The target was receptor-interacting serine/threonine-protein kinase 1-like isoform X1 from Pocillopora verrucosa, possibly just one domain of it.

Target sequence: MNYSFKDNSDTADDSPRKRRRSSSPSSSDPERNRSTAAPVKAGVPSNDELEDLSLELGGKWEELGGRLGFNQAAITCFDQDYRGLKKKAFKMLMAWKQREGFKATYKVLCDALCDKKVQCALLAEQFCCE

Starting nanobody, numbered sequentially along the chain: QVQLVESGGGLVQAGGSLRLSCAASGSIYRLSIVGWYRQAPGKQREVVATSKRLGSTTYADSVKGRFTISRDNDKNTVDLQMNNLKPEDTADYYCRAFIRLSADDLEEYWGQGTQVTVSS

Predicted complex (target, then binder):
Amino acid sequence: MNYSFKDNSDTADDSPRKRRRSSSPSSSDPERNRSTAAPVKAGVPSNDELEDLSLELGGKWEELGGRLGFNQAAITCFDQDYRGLKKKAFKMLMAWKQREGFKATYKVLCDALCDKKVQCALLAEQFCCE
Amino acid sequence: QVQLVESGGGLVQAGGSLRLSCAASGSIYRLSIVGWYRQAPGKQREVVATSKRLGSTTYADSVKGRFTISRDNDKNTVDLQMNNLKPEDTADYYCRAFIRLSADDLEEYWGQGTQVTVSS
């Protein structure tokens, strides 16, 4: 409940805040451009790892759910049944893991996080790669 | 506006210890994923250790048992205790943090680095 966007933004004239998602200030960090992809982990993410990930997904949890195979009706149910972005994301991820069993692998999760509609490649690096 | 500032690097003899510290300065609400990375001359930057917000940590094989990452979520700091240092640990060490600014905004930051030299 802490930092989920308690900015007290009063009502500023709604300028749409939405931006494309990569908002790091650009810096000339040449190490970021090297092709040094770490290998994807084998196996299935633990529940604790999925909970950590759910804390960081923010509003991207819906697109991730679609990429993991949930249709819009299911996404709407997660959105309506649970409060808070972390819990919505976590319930979706746990449903994915329960549905897929041993097929709920880091590889599948990595591919979904890197999907162009999800755009979470940095989280894929942190959660799915060695 | 938000900056990561590392400290604690320096010259140490093999077998010695150093503690690196990284503090986020500026108005931040939450440090999320944090980690330490290093780059030796002529080599690619590599991950040394990471810590996720809910307590999970990872370490490179070459440092397991010798290095310990820790974080203080109240002070927004992350430290790397480096024990039993070896000459091959010589590198520039960089703090990396993902910092939550809003429900939709998780941003990546890097520090400018601190040099560690381990002499034999």
């Amino acid at each position: 409940m802490n930092y989920s966007f308690k900015d007290n933004s009063d009502t500023a004239d709604d300028s749409p805040r939405k931006r494309r998602r990569s908002s790091s200030p650009s810096s000339s960090d040449p190490e970021r451009n090297r092709s040094t992809a770490a290998p994807v982990k084998a196996g299935v993410p633990s529940n604790d790892e999925l909970e950590d990930l759910s804390l960081e997904l923010g509003g991207k949890w819906e697109e991730l759910g679609g990429r993991l195979g949930f249709n819009q009706a299911a996404i709407t149910c997660f959105d309506q049944d649970y409060r808070g972005l972390k819990k919505k994301a976590f319930k979706m991820l746990m449903a994915w893991k329960q549905r897929e069993g041993f097929k709920a692998t880091y590889k599948v999760l990595c591919d979904a996080l890197c999907d162009k509609k999800v755009q979470c490649a940095l989280l894929a690096e942190q959660f799915c790669c060695e | 506006q938000v900056q990561l500032v590392e400290s604690g690097g320096g010259l140490v003899q093999a077998g010695g210890s150093l503690r690196l510290s990284c503090a986020a300065s500026g108005s931040i609400y939450r440090l999320s994923i944090v980690g330490w990375y290093r780059q030796a001359p002529g080599k690619q930057r590599e991950v040394v250790a990471t810590s996720k917000r809910l307590g999970s940590t990872t370490y490179a094989d070459s440092v397991k048992g010798r290095f310990t990452i820790s974080r203080d979520n109240d002070k927004n700091t992350v430290d790397l205790q480096m024990n039993n240092l070896k000459p091959e640990d010589t590198a520039d060490y960089y703090c990396r943090a993902f910092i939550r600014l809003s429900a939709d905004d998780l941003e990546e930051y890097w520090g400018q680095g601190t040099q560690v030299t381990v002499s034999s």

Every structure here, and every gain, loss or tie, was computed rather than measured.

## Variant 1: I33K/E107A

We begin with the binder's I33, in CDR1, which packed against the target's Q126 and F127, and its E107, in CDR3, which only grazed target S23. With I33K/E107A, the variant came out far behind the starting design in the prediction. No reliable pose emerged, so neither edit could be singled out.

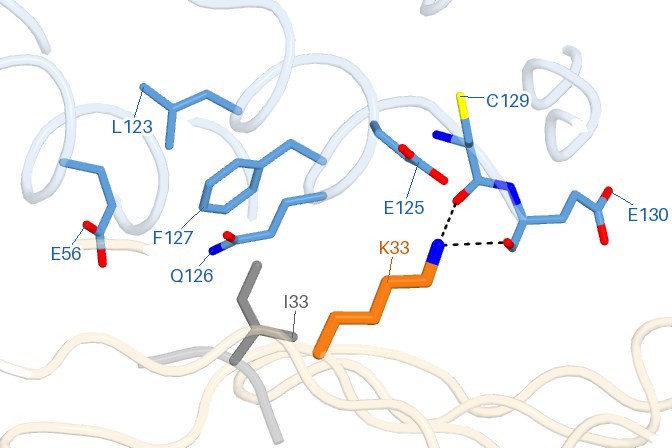
I33K near target Q126 and F127, with the old side chain gray, the new one orange and target residues blue. In every panel, a dashed line is a polar contact in that particular model; only those that persist from model to model count as bonds in the text.

## Variant 2: R30Y/E108Q

In CDR1, R30 lay against target L55, while CDR3's E108 brushed target S24, R32 and L122. The pair R30Y/E108Q was predicted to bind far more weakly. The nanobody docked differently, with Y30 on target A121 and L122 and Q108 lacking a steady partner. The edits may have destabilized the original arrangement without supplying a good alternative.

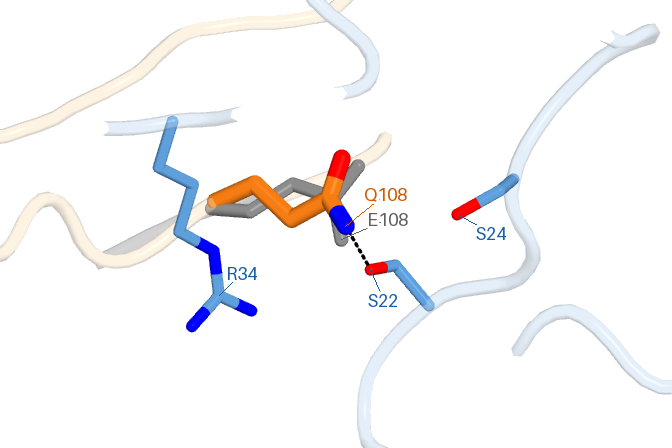
E108Q near target S22, S24 and R34, with the old binder laid onto the new pose.

## Variant 3: Y29F/R100G

Y29, in CDR1, had no lasting target contact, but CDR3's R100 formed a salt bridge with target E56 and a hydrogen bond to its backbone. Y29F/R100G was predicted to be very harmful, and the complex could not be placed with confidence. Glycine cannot replace arginine's charge or reach, a plausible cause, though Y29F may have contributed.

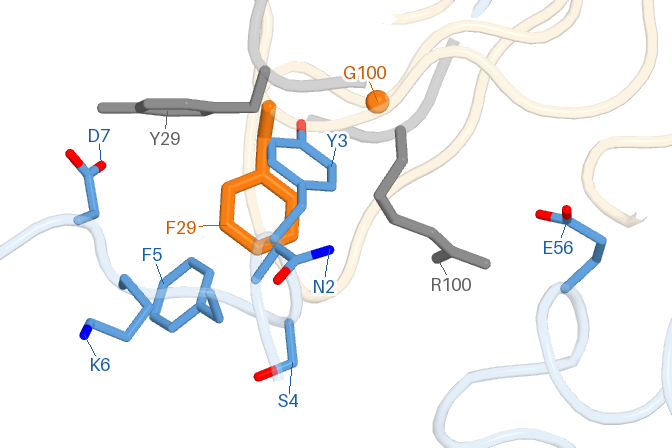
R100G and Y29F on the earlier pose, with target E56 and N2 through D7.

## Variant 4: R30E/S32N

Both edits fell in CDR1, where R30 touched target L55 and S32 hydrogen-bonded to target E56. In the prediction, R30E/S32N fell far behind, with no dependable pose. Glutamate may have been repelled by this acidic stretch of the target, or asparagine may have fitted poorly in serine's place.

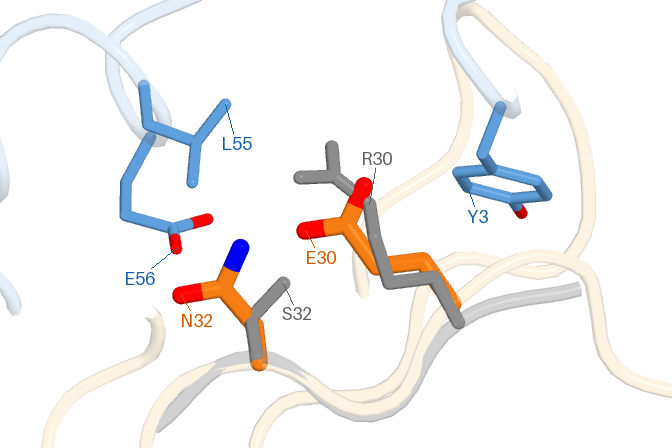
R30E and S32N on the earlier pose, near target Y3, L55 and E56.

## Variant 5: Y29F/K52G

Here the edit at Y29, which had no steady partner, accompanied one in CDR2. There, K52 packed against target D52 and F127 and hydrogen-bonded to the backbone of target Q126. Much weaker binding was predicted for Y29F/K52G, and its pose was unresolved. Losing the lysine's contacts may have mattered in this background, but Y29F remained a suspect too.

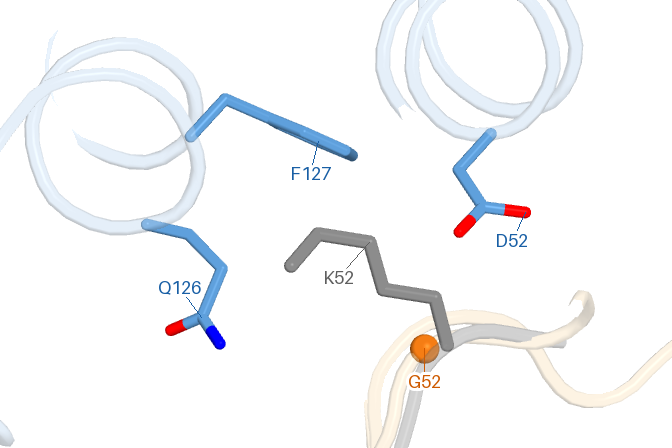
K52G beside target D52, Q126 and F127.

## Variant 6: R53Q/R96H

CDR2's R53 rested on target L55, and CDR3's R96 made a salt bridge with target E125. Replacing both, as R53Q/R96H, was predicted to do great harm. No convincing pose was found. Glutamine is neutral and histidine mostly so, and the binder may have lost attraction to an acidic surface.

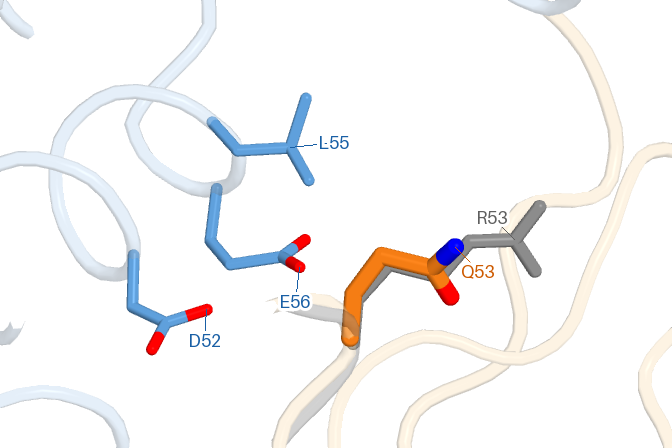
R53Q on the earlier pose, near target D52, L55 and E56.

## Variant 7: R30M/L101I

This variant changed R30, which leaned on target L55, and CDR3's L101, which had no consistent contact. R30M/L101I finished far behind in the prediction, without a trustworthy pose. Methionine can pack against leucine and isoleucine is a modest change, so the contacts offered no clear explanation.

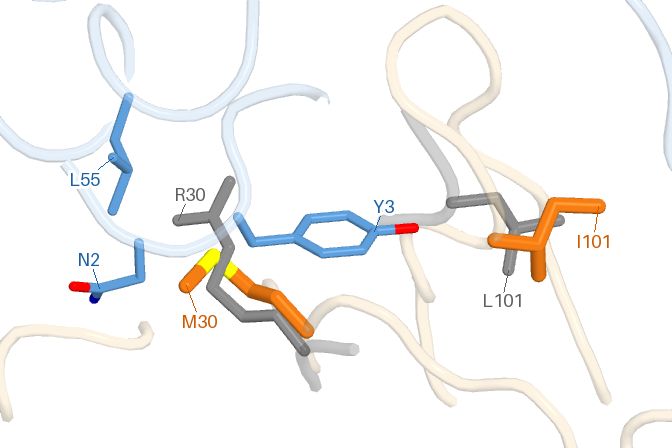
R30M and L101I on the earlier pose, with target N2, Y3 and L55.

## Variant 8: F98L

In CDR3, F98 packed against target L122 and Q126. F98L was predicted to bind more tightly, and it replaced the starting design as the incumbent.

L98 kept the contact with target L122 as the pose shifted. Binder A103 gained a backbone hydrogen bond with target G59, and binder L106 settled against target L123. The salt bridges from binder R45 to target D29 and binder R100 to target E56 disappeared, as did binder L54's backbone hydrogen bond to target D52. The smaller hydrophobic side chain probably let CDR3 seat better, outweighing those losses.

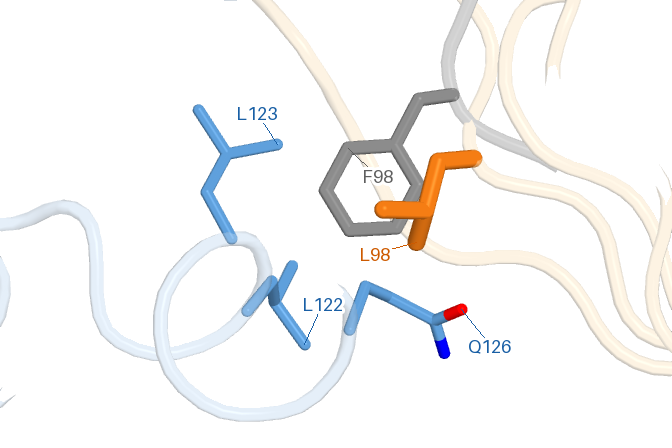
F98L beside target L122, L123 and Q126.

## Variant 9: K52G/E107A

In the F98L incumbent, binder K52 packed against target D52 and F127, and E107 had no steady partner. K52G/E107A came out ahead in the prediction, and both edits were carried forward.

The nanobody took a different pose, in which G52 just brushed target D52 and A107 lightly touched target K18, R19 and L122. Trimming the side chains may have made room for this arrangement. Each edit had appeared in a losing pair before, so the accompanying edit or the presence of L98 seemed to matter.

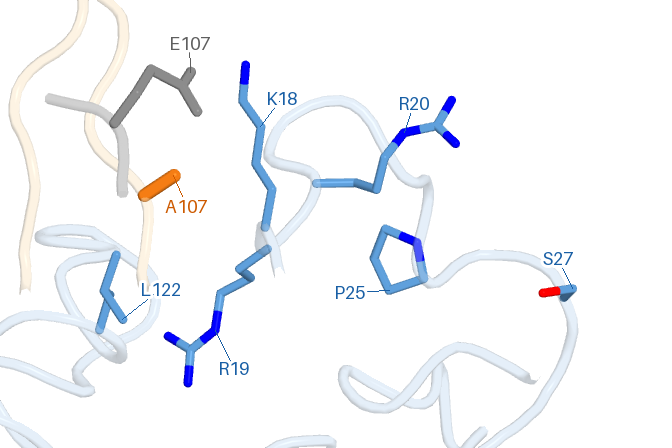
E107A near target K18, R19, R20 and L122.

## Variant 10: L54E/D105A

CDR2's L54 now packed against target E51, D52 and L55, with its backbone hydrogen-bonded to D52. CDR3's D105 formed a salt bridge with target K18. The prediction put L54E/D105A far behind the incumbent and gave no reliable pose. A glutamate among acidic neighbors would probably be repelled, though removing D105's charge could also have hurt.

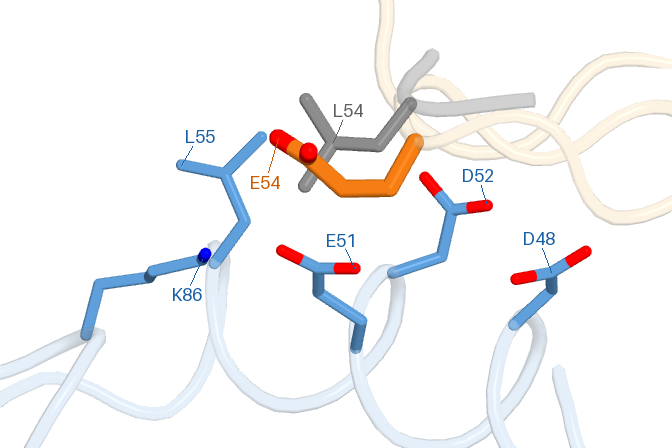
L54E on the earlier pose, among target D48, E51, D52, L55 and K86.

## Variant 11: R30Y/I33K

Binder R30 packed against target L55, hydrogen-bonded to its backbone and formed a salt bridge with target E56. Binder I33 lay on target Q126 and F127. Together, R30Y/I33K were predicted to be helpful, and the variant became the incumbent.

In a shifted pose, Y30 both packed against target E56 and hydrogen-bonded to it. K33 kept the packing on target F127 and added a hydrogen bond to the backbone of target Q126. Both side chains combine a nonpolar body with a polar tip, which probably suited these mixed sites. Both had lost in earlier pairs, and one possible difference was that K33 could now take a role vacated by K52, which originally bonded to that same backbone.

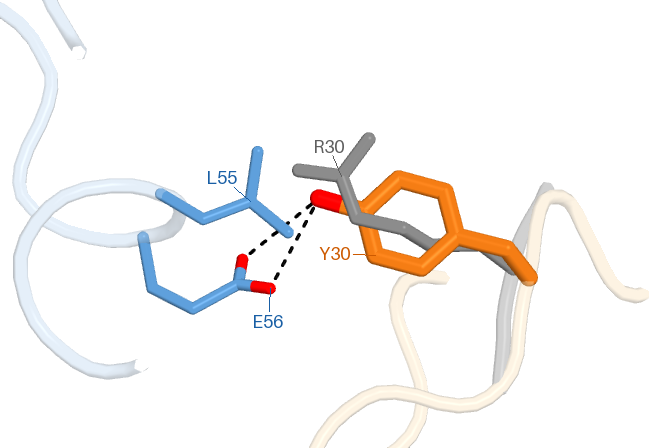
R30Y near target L55 and E56, with the old binder laid onto the new pose.

## Variant 12: R53Y/L98F

Binder R53 packed on target L55 and made a backbone hydrogen bond to target D52, while L98 contacted target L122, Q126 and F127. Weaker binding was predicted for R53Y/L98F.

Y53 kept the packing but lost the hydrogen bond, and F98 touched target L122, E125 and Q126. As the pose shifted, binder K33 left target F127 and approached the like charge of target K41. Binder S32 and L106 stopped packing on target E56, though S32 gained a hydrogen bond to target Q126. The result fitted the earlier preference for leucine at 98, but R53Y may have shared the cost.

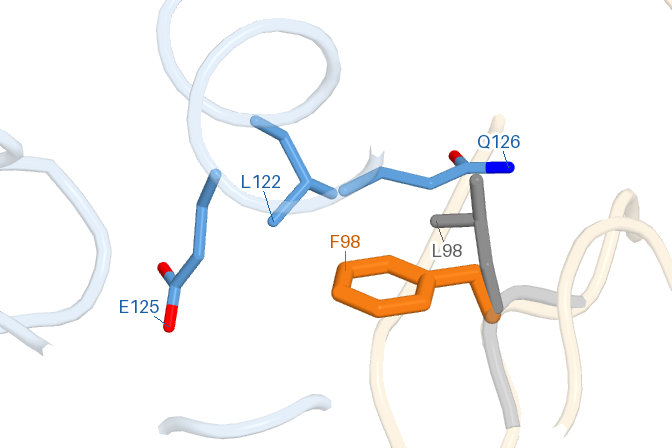
L98F near target L122, E125 and Q126, with the old binder laid onto the new pose.

## Variant 13: V34A/G52F

CDR1's V34 had no steady target contact, and CDR2's G52 only skimmed target D52. V34A/G52F came out behind in the prediction.

A34 still had no partner, while F52 packed against target E49, D52 and F127. But the pose shifted, and the binder's S32, K33 and V47 lost their packing on target E56, F127 and E130, respectively. The ring may have gained its contacts by displacing its neighbors, although V34A could have altered the loop's support.

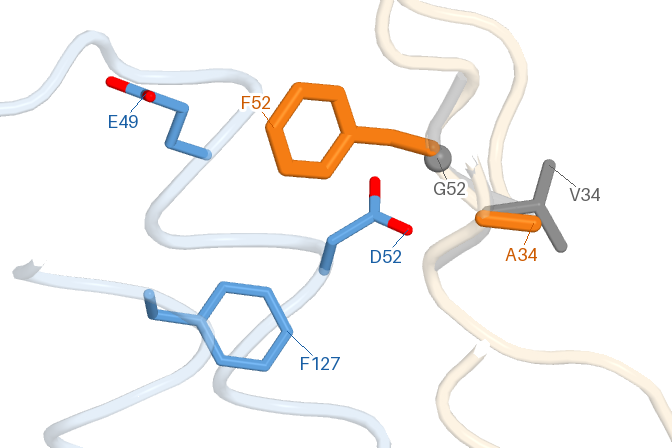
G52F and V34A with target E49, D52 and F127, the old binder laid onto the new pose.

## Variant 14: S56N/R100K

CDR2's S56 packed against target D48 and E49 and hydrogen-bonded to target D52 through both backbone and side chain. Binder R100 formed a salt bridge with target E56. S56N/R100K was predicted to bind far more weakly.

The pose changed, and K100 kept the salt bridge while N56 had no lasting contact. That suggested the small serine's fit was the greater loss, though the edits were not tested separately.

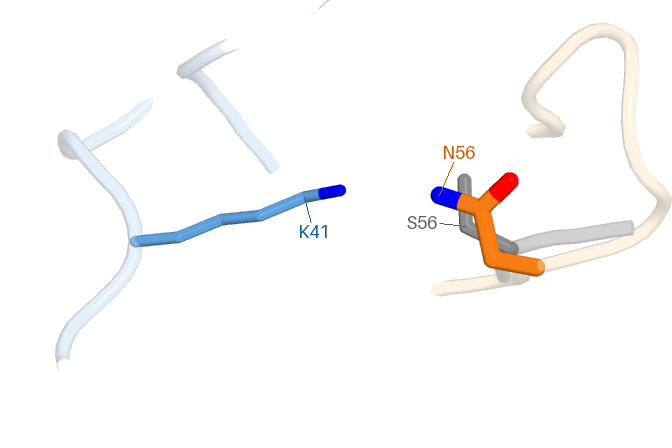
S56N with target K41, the old binder laid onto the new pose.

## Variant 15: R96V

By this point, binder R96 made only glancing contact with target E125, Q126 and E130. R96V was predicted to be severely harmful, leaving no credible pose. Such light contacts did not explain so large a loss. Arginine may have supplied longer-range attraction to the glutamates or supported the shape of CDR3.

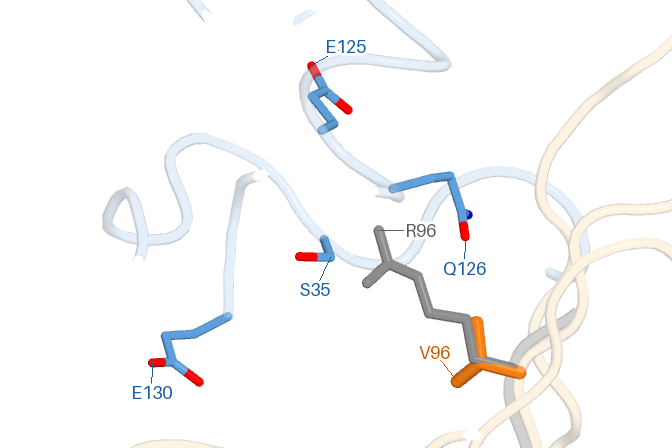
R96V on the earlier pose, near target E125, Q126 and E130.

## Variant 16: L98Y

The incumbent's L98 nestled against target L122, Q126 and F127. With L98Y, the design fell behind in the prediction.

Y98 packed on target L122 and Q126 but not F127. The shifted pose added polar contacts, including a salt bridge from binder D105 to target R19, yet binder S32, K33 and V47 again lost their packing. Together with the phenylalanine results, this suggested that an aromatic ring was too bulky or rigid here.

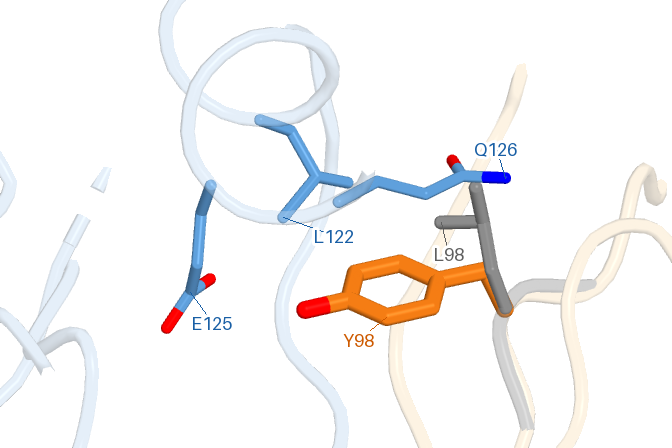
L98Y near target L122, E125 and Q126, with the old binder laid onto the new pose.

## Variant 17: S32A/G52A

Binder S32 packed against target E56 and hydrogen-bonded to it, and binder G52 lightly touched target D52. The prediction placed S32A/G52A far behind.

In a different pose, A32 lay on target Q126 and A52 had no steady contact. Losing serine's hydroxyl may have released CDR1 from target E56, or position 52 may have needed glycine's small size and flexibility in this background.

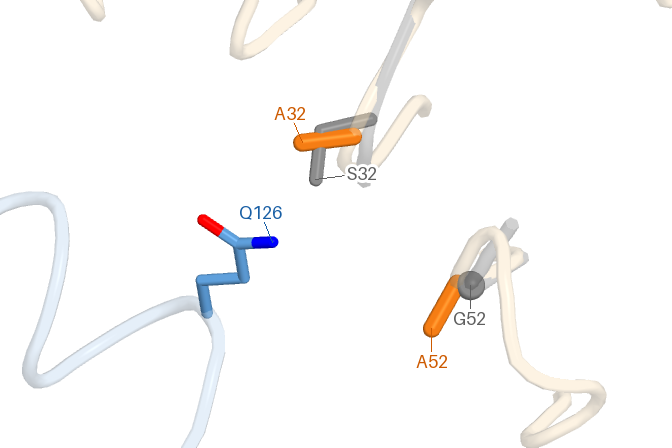
S32A and G52A with target Q126, the old binder laid onto the new pose.

## Variant 18: R96L

This edit returned to binder R96, at the fringe of target E125, Q126 and E130. Far weaker binding was predicted for R96L, and no pose could be trusted. Leucine did not restore what valine had lost, which suggested that the position needed arginine's charge or reach more than hydrophobic bulk.

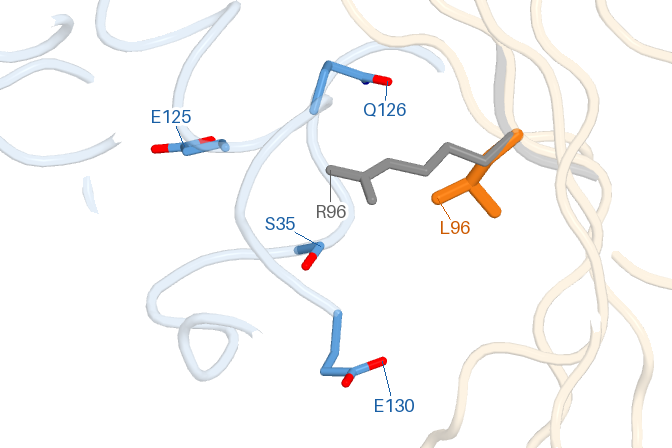
R96L on the earlier pose, near target E125, Q126 and E130.

## The resulting design

The overall best was variant 11, carrying R30Y/I33K/K52G/F98L/E107A. It came out far ahead of the start in the prediction, with a confidently modelled interface.

Final sequence: QVQLVESGGGLVQAGGSLRLSCAASGSIYYLSKVGWYRQAPGKQREVVATSGRLGSTTYADSVKGRFTISRDNDKNTVDLQMNNLKPEDTADYYCRALIRLSADDLAEYWGQGTQVTVSS

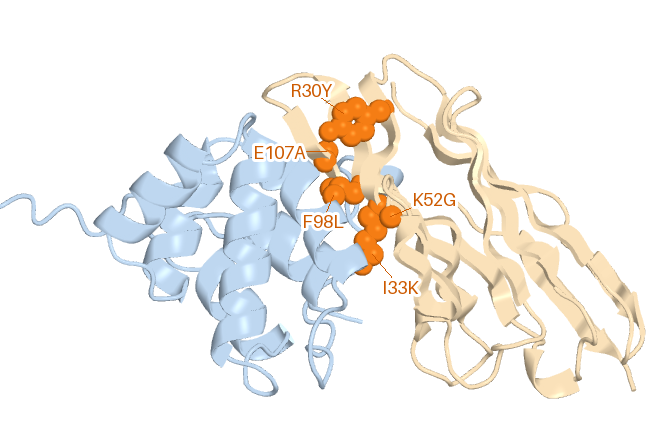
The whole final complex, with the target pale blue, the binder pale orange and side chains that differ from the start as orange spheres.

## What this target wants

The predictions favored a binder that spanned two helical patches of the target. On the acidic patch from D48 to E56, target E56 took hydrogen bonds from binder Y30 and S32, a salt bridge from R100 and packing from L106. Target D52 took hydrogen bonds from the backbone of binder R53 and L54 and from the small, polar S56, while the long side chains of R53 and L54 covered target L55.

On the patch around target L122, Q126 and F127, the predictions favored leucine at binder position 98 and, once position 52 was glycine, a lysine at 33 that could both pack and hydrogen-bond. Binder V47 packed against target E130, and binder E108 bonded to target Q126 despite the nearby like charge of E125.

Single edits gave the firmest guidance: the predictions favored keeping arginine at binder position 96, however light its contacts looked, and avoiding aromatic rings at 98. Paired edits argued more tentatively against glutamate at binder positions 30 and 54, replacing the serines at 32 and 56, stripping the charge from 100, and refilling position 52. Because several edits lost in one setting and won in another, these predicted preferences are best treated as a set.